Designing a nanobody against a tetracycline repressor-like protein

The target was a tetracycline repressor-like C-terminal domain-containing protein from Streptomyces tubercidicus, possibly just one domain of it. The site combined a loop with neighboring helices, where hydrophobic side chains lay among charged ones.

Target sequence: MAVALHRYAEGIITVSRRWPVDLRQVQDEAASGRLRRLIEQLDAFMTRAVREGAVRPGLPDGWARSLLVHLTHIASHEMPELTPAQGADMVAQSLFTGVAPT

Starting nanobody (VHH) sequence: QVQLQESGGGLVQAGGSLRLSCAASEHTSSILEVGWFRQAPGKEREFVAAIKWSSGTTYYADSVKGRFTISRDNAKRTQYLQMSSLKPEDTAVYYCAALIRSSYSGYVYPHVYWGQGTQVTVSS

Folding the sequences together gives this model.
């Protein structure tokens, strides 16, 4: 697992959990820009990973990227008991190792 | 990218009225909510009013309820803030804002765009 993946995922989870669903809740003018940049960094990481063969062959186009998007959503919004760092751990472990016992 | 352009600010006497406008340059099909904030010198920016783009549901800060009315015109991609019964404490720079559903490479997330601001000055 790349340290960069964990850092970007943790950042996305942190900002996403606090990002308002309506204008009345907007407190941090810069948060939209930070979230967008973290998403760009995570996307660039996955693009390199696919290009360099870190993702096994034979998967449907975009499968690994889509999985990462949905795992990050789960950690951000469906598992509030996890800290952002713990959520990033779960995202990385699920993506690279899966959920089956070793 | 979305750009927001405010207009309609100026100097007005207490008790007077002004109408602010804010036009979005593009991507109006992705707009979730539009609204206004204001910032007086030495104070933090505060929420004024918002309208949900699809439903038309409106929200107002307590300090402006009954005096201000927000509306939108989908065809012109424009929102309006009608300000009436203006008071000196309404003096501020008014910023329009839009909450827009954005996407980047499969990630769908809300993004807030801000205008540059328009000055409203209410003299006593």
């Amino acid at each position: 697992m790349a340290v960069a993946l964990h850092r970007y995922a943790e950042g996305i989870i942190t900002v996403s959990r606090r990002w308002p669903v309506d204008l009345r809740q907007v407190q941090d003018e810069a948060a939209s820009g930070r979230l967008r940049r973290l998403i760009e960094q995570l996307d660039a990481f996955m693009t390199r990973a696919v290009r360099e063969g870190a993702v096994r062959p034979g998967l449907p186009d975009g499968w690994a990227r889509s999985l990462l998007v949905h795992l990050t959503h789960i950690a951000s919004h469906e598992m509030p008991e996890l800290t952002p760092a713990q959520g990033a751990d779960m995202v990385a472990q699920s993506l690279f190792t899966g959920v089956a016992p070793t | 990218q979305v750009q927001l352009q405010e207009s309609g600010g100026g100097l007005v006497q207490a008790g007077g009225s002004l109408r602010l406008s804010c036009a979005a340059s593009e991507h109006t099909s992705s707009i979730l909510e539009v609204g206004w904030f204001r910032q007086a010198p030495g104070k933090e920016r505060e929420f004024v009013a918002a309208i949900k783009w699809s439903s038309g549901t409106t929200y107002y800060a307590d300090s402006v309820k009954g005096r201000f009315t927000i509306s939108r015109d989908n065809a012109k991609r424009t929102q309006y803030l009608q300000m009436s019964s203006l008071k000196p404490e309404d003096t501020a720079v008014y910023y329009c804002a839009a909450l827009i559903r954005s996407s980047y490479s499969g990630y769908v997330y809300p993004h807030v765009y801000w205008g540059q601001g328009t000055q409203v000055t209410v003299s006593s």

All structures and binding effects described here were computed, and none was measured. Numbering is sequential along each chain and follows no antibody scheme.

In the starting model, the binder's Glu33, Phe37, Ala50, Ala97 and Leu99 surrounded target Leu23, while its CDR3 loop stretched from target Trp19 across the helix bearing Arg36, Ile39 and Asp43. Each step altered the incumbent, the best design up to that point.

The first step, G106M, replaced a CDR3 glycine that only grazed target Val69. The predicted effect was a looser hold on the target. The variant could not be placed reliably, so its contacts were unknown; the loop may need glycine's flexibility or small size.

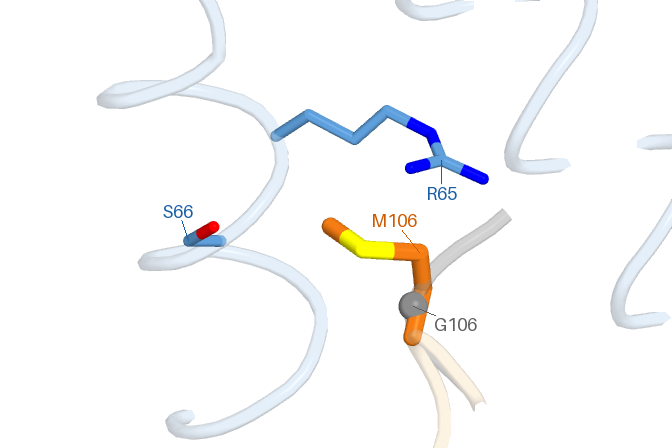
G106M near target Arg65 and Ser66, with the old side chain in gray, the new one in orange and target residues in blue. Each close-up shows one of several predicted models, with close polar atoms joined by dashes; a bond that most other predictions lack is treated as absent in the text.

Y104P replaced a CDR3 tyrosine lying against target Arg36, Ile39, Glu40 and Asp43. Versus the incumbent, the variant was predicted to be the weaker binder. No dependable complex emerged. Proline probably both removed a broad packing surface and constrained the backbone.

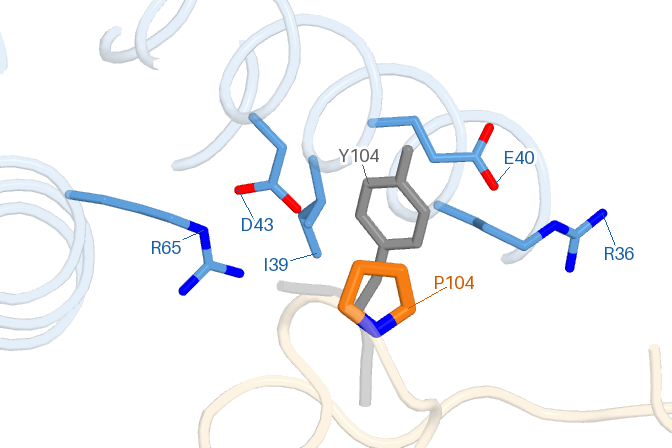
Y104P with target Arg36, Ile39, Glu40 and Asp43.

Y107E changed the CDR3 tyrosine that touched target Ile39, Leu42 and Val69. The computed binding verdict was unfavorable. The new contacts were uncertain, but burying a carboxylate among these hydrophobic residues would likely be costly.

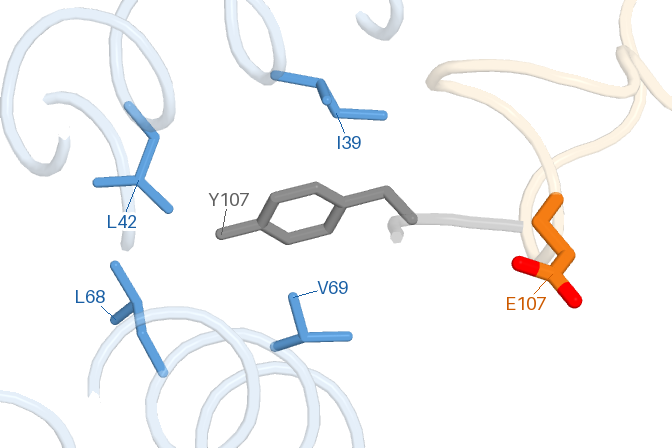
Y107E laid onto the earlier pose, with target Ile39, Leu42 and Val69.

Y109Q replaced a CDR3 tyrosine that contacted target Leu35, Arg36 and Ile39 and hydrogen-bonded to the arginine. The substitution was modelled as strongly affinity-reducing, and left no reliable placement. Glutamine can form hydrogen bonds but presumably could not replace the ring's packing.

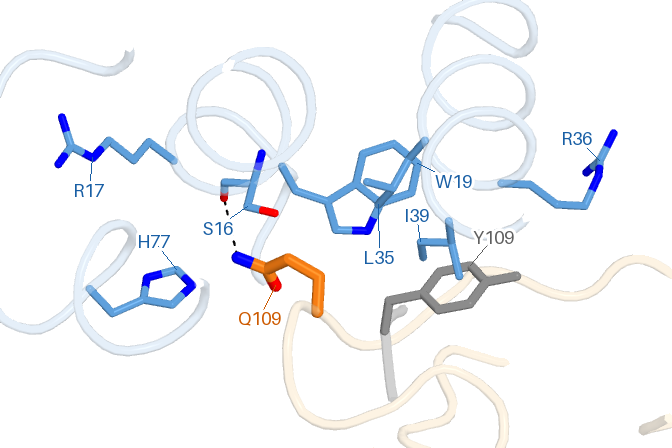
Y109Q with target Trp19, Leu35, Arg36 and Ile39.

The next step paired G106E, at the glycine near target Val69, with Y109W, at the tyrosine against target Leu35, Arg36 and Ile39. The predicted hold loosened. With two changes and no trustworthy geometry, neither could be blamed alone.

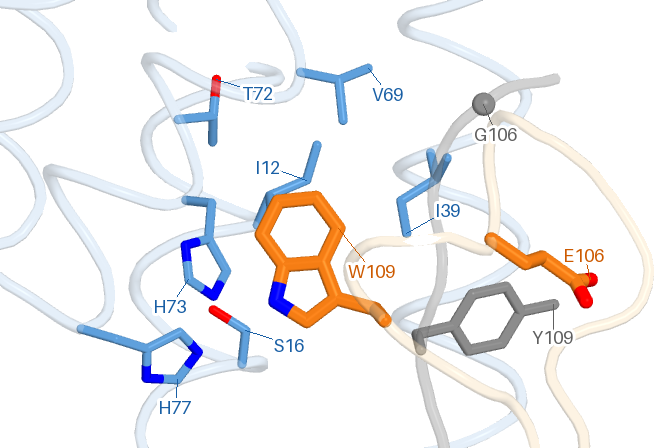
Y109W and G106E with target Ser16, Ile39, Val69 and Thr72.

Y59E changed a CDR2 tyrosine resting against target Arg24. Compared with the incumbent, the variant was expected to bind far more weakly. A salt bridge might have seemed plausible, yet no convincing complex formed. The arginine may be better served by a flat ring to lie against.

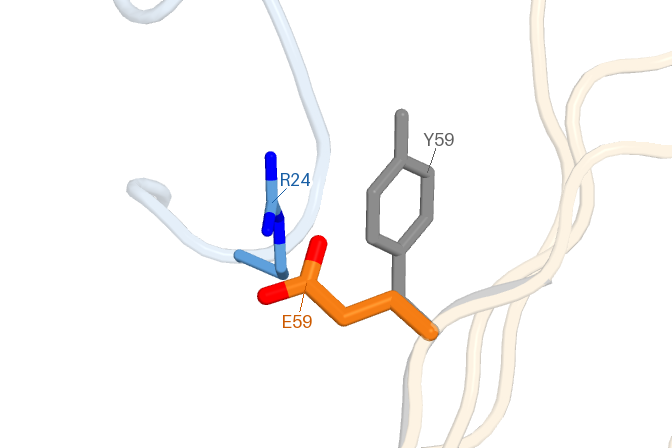
Y59E laid onto the earlier pose, beside target Arg24.

Y59H and Y107R together replaced the tyrosine at target Arg24 and the one at target Ile39, Leu42 and Val69. The modelled verdict on binding was unfavorable, and the orientation uncertain. A charge in the hydrophobic patch may have contributed, though its effect was not isolated.

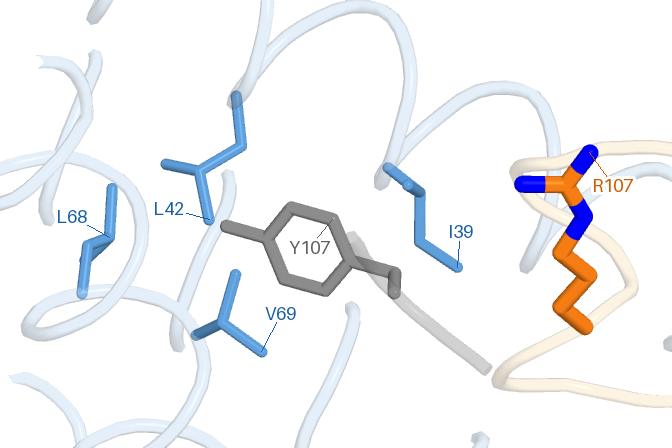
Y107R laid onto the earlier pose, with target Ile39, Leu42 and Val69.

Y59W, again facing target Arg24, came with V112Y in CDR3, where valine touched target Trp19 and Leu23 and made a backbone hydrogen bond to Ser32. The pair was predicted to be about affinity-neutral, and the incumbent stayed. Binder Trp59 kept the arginine contact, consistent with a preference for a large ring. Binder Tyr112 retained the Ser32 bond, touched target Trp19, Pro20 and Val26, and hydrogen-bonded to the Pro20 backbone. Elsewhere, binder Leu99 reached target Val21 while binder Ala50 lost target Leu23, so gains and losses may have cancelled.

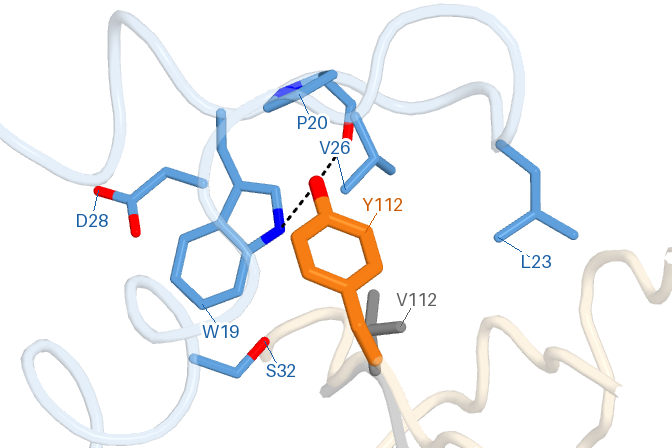
V112Y with target Trp19, Pro20, Val26 and Ser32.

S105G and H111Q changed a CDR3 serine hydrogen-bonded to target Asp43 and a histidine touching target Ser32. The computed hold became much looser. The binder had no well-defined placement; a lost hydrogen bond and a floppier loop were possible causes, but the substitutions were not separated.

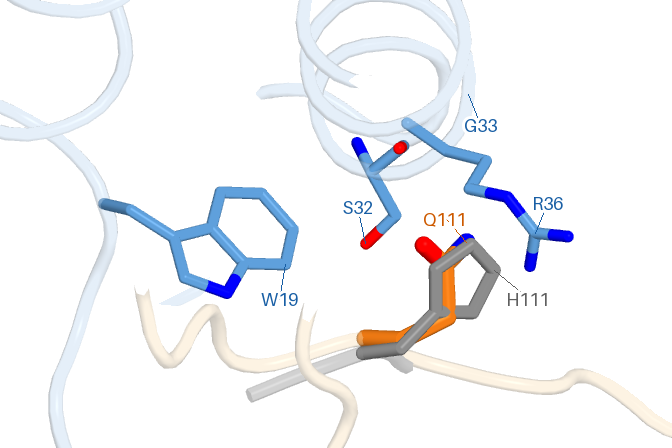
H111Q laid onto the earlier pose, with target Trp19, Ser32 and Arg36.

E33V and Y109D came together. The CDR1 glutamate had touched target Asp22 and hydrogen-bonded to the Leu23 backbone, while the tyrosine had covered target Leu35, Arg36 and Ile39. Against the incumbent, this was predicted to be a far weaker binder. Its contacts could not be resolved, though the result echoed the earlier loss of the same ring.

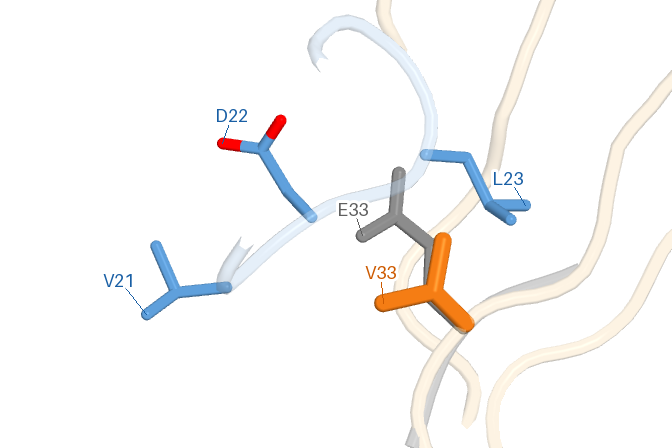
E33V laid onto the earlier pose, with target Val21, Asp22 and Leu23.

V34A shortened a CDR1 valine that brushed target Leu23, and Y107T replaced the ring against target Ile39, Leu42 and Val69. The predicted binding verdict was unfavorable. No reliable arrangement emerged. Threonine was perhaps too short for the patch, although the alanine could also have mattered.

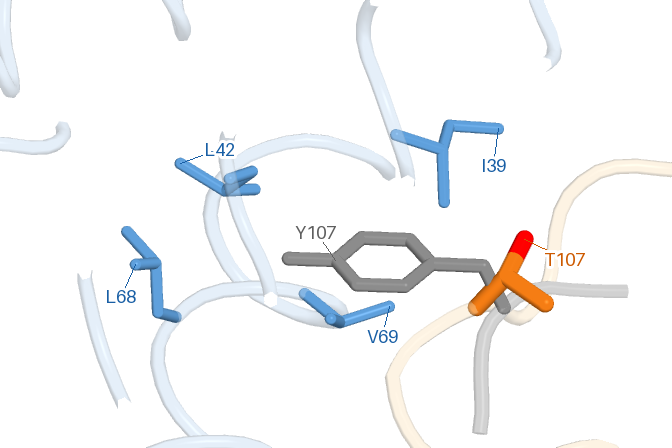
Y107T with target Ile39, Leu42, Leu68 and Val69.

S105K and V112I replaced the serine bonded to target Asp43 and the valine beside target Trp19, Leu23 and Ser32. The pair was modelled as affinity-enhancing, and the variant became the incumbent. Binder Lys105 formed a salt bridge with target Asp43 and lay against Ile39, while binder Ile112 traded the valine's contacts for target Val26. Binder Tyr104 and Trp114 gained hydrogen bonds to target Glu40 and Glu29, respectively, though Tyr104 lost its packing against Asp43, as did binder His111 against Ser32. Lysine's hydrocarbon stem and charged tip plausibly suited this mixed surface, but the credit belonged to the pair.

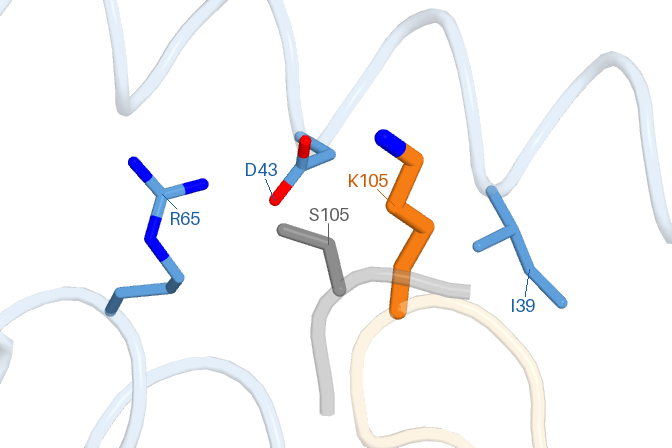
S105K with target Ile39, Asp43 and Arg65.

On this new background, G106Y replaced the glycine skimming target Val69. The predicted hold was much looser. The new tyrosine met target Arg65 and binder Tyr109 regained a hydrogen bond to target Arg36, while binder Tyr107 lost target Thr72. These contacts hardly explained so large a drop, again suggesting that the loop's shape depended on glycine.

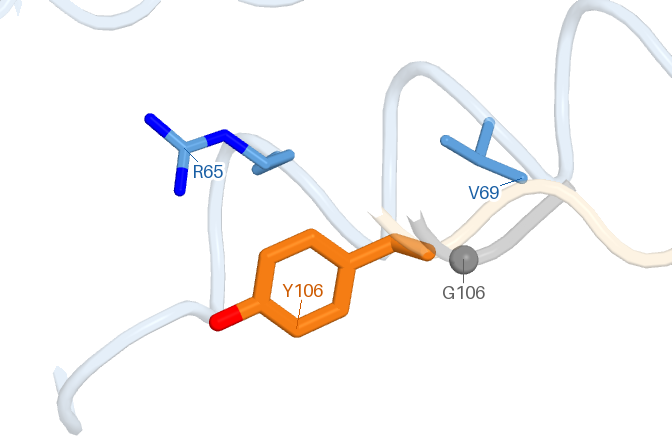
G106Y with target Arg65 and Val69.

Y107E was then repeated, with the tyrosine now touching target Ile12, Ile39, Val69 and Thr72. Versus the incumbent, the variant was expected to be much the weaker binder. It found no dependable position, probably because the patch still offered no partner for a charge.

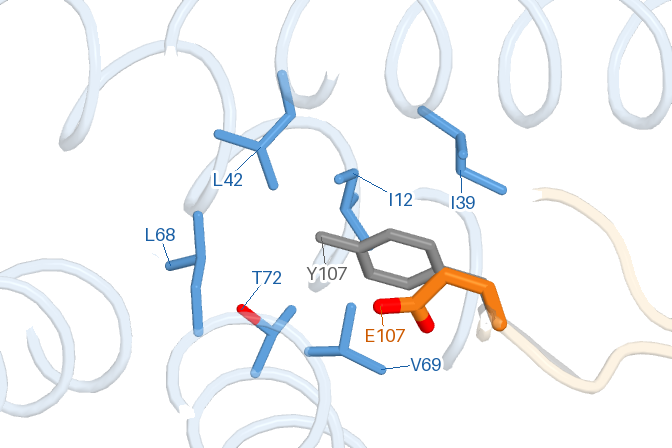
Y107E with target Ile12, Ile39, Val69 and Thr72.

Y107F removed only the hydroxyl from that tyrosine in the same patch. The computed verdict on binding was unfavorable. The binder shifted, bringing the phenylalanine against target Ala4, Leu42 and Phe45, and binder His111 and Trp114 lost their hydrogen bonds to target Ser32 and Glu29. The hydroxyl may have helped position the ring, although no bonding partner was identified for it.

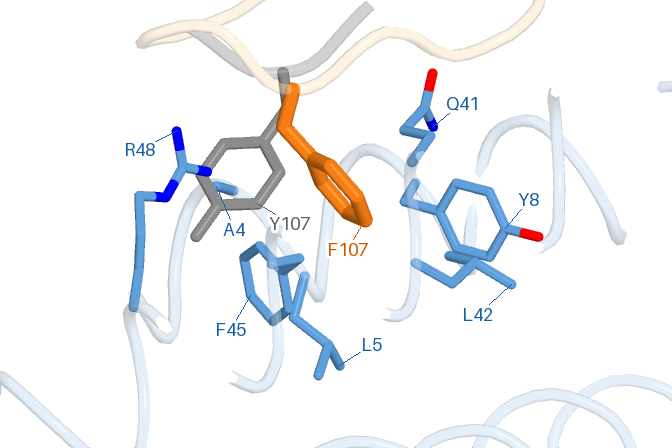
Y107F with the old binder laid onto the new pose, near target Ala4, Leu42 and Phe45.

H111W replaced the histidine hydrogen-bonded to target Ser32. It was predicted to be affinity-enhancing and was carried forward. The tryptophan touched target Trp19, Leu35, Arg36 and Ile39, and binder Tyr109 reached target Ser16. The larger ring probably buried enough hydrophobic surface to outweigh a lost hydrogen bond between binder Trp114 and target Glu29.

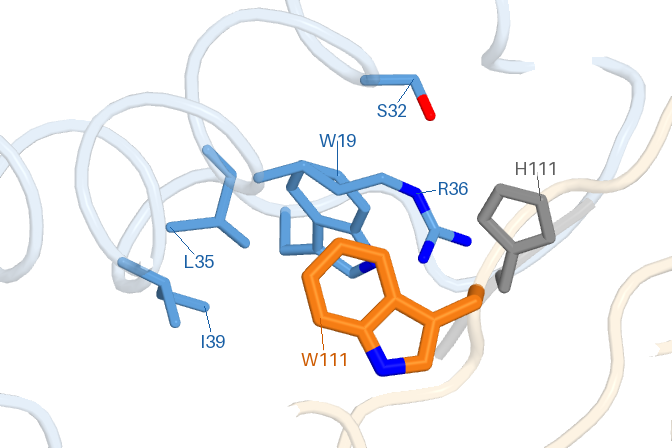
H111W with target Trp19, Leu35, Arg36 and Ile39.

A50E and Y104H changed the CDR2 alanine against target Leu23 and the tyrosine that covered target Arg36 and Ile39 and bonded to Glu40. The modelled hold loosened greatly, with no credible placement. A charge beside the leucine, the smaller ring, or both could have been responsible.

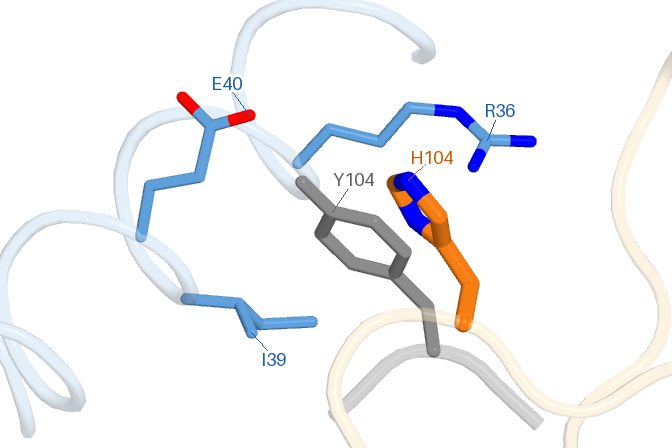
Y104H laid onto the earlier pose, with target Arg36, Ile39 and Glu40.

S102E replaced a CDR3 serine that had no consistent target contact. Versus the incumbent, the variant was predicted to be the stronger binder, and it took over. The glutamate formed a salt bridge with target Arg36. Binder Tyr109 gained a hydrogen bond to target Ser16, and binder Trp114 one to the backbone of target Glu29, while binder Trp111 left target Trp19. The likely benefit was a charge pair added from a previously unused position.

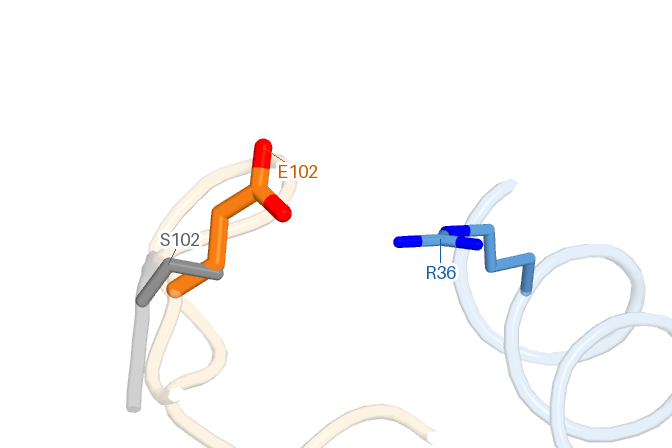
S102E beside target Arg36.

The best design overall carried S102E, S105K, H111W and V112I. It was predicted to bind far better than the start, with a confidently modelled interface.

Final sequence: QVQLQESGGGLVQAGGSLRLSCAASEHTSSILEVGWFRQAPGKEREFVAAIKWSSGTTYYADSVKGRFTISRDNAKRTQYLQMSSLKPEDTAVYYCAALIRESYKGYVYPWIYWGQGTQVTVSS

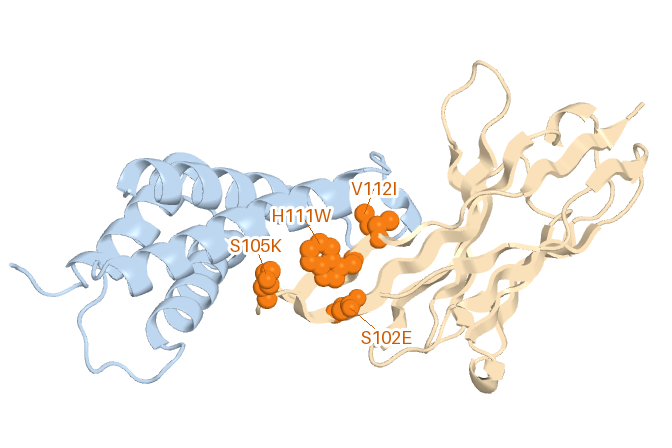
The final complex, with the target pale blue, the binder pale orange and side chains that differ from the start as orange spheres.

For this target, the predictions favored an aromatic CDR3 bordered by complementary charges. On the binder, that meant tyrosines at 104, 107 and 109, tryptophan at 111 against target Leu35 and Ile39, and glutamate at 102 facing target Arg36. Lysine at 105, facing target Asp43, was favored together with isoleucine at 112. The best model also kept a large ring at binder position 59 beside target Arg24, and a mostly hydrophobic pocket around target Leu23, whose backbone bonded to binder Glu33. The predictions argued against replacing binder Gly106, putting proline at 104, trading the contact rings for small polar or charged side chains, or even removing the hydroxyl of Tyr107.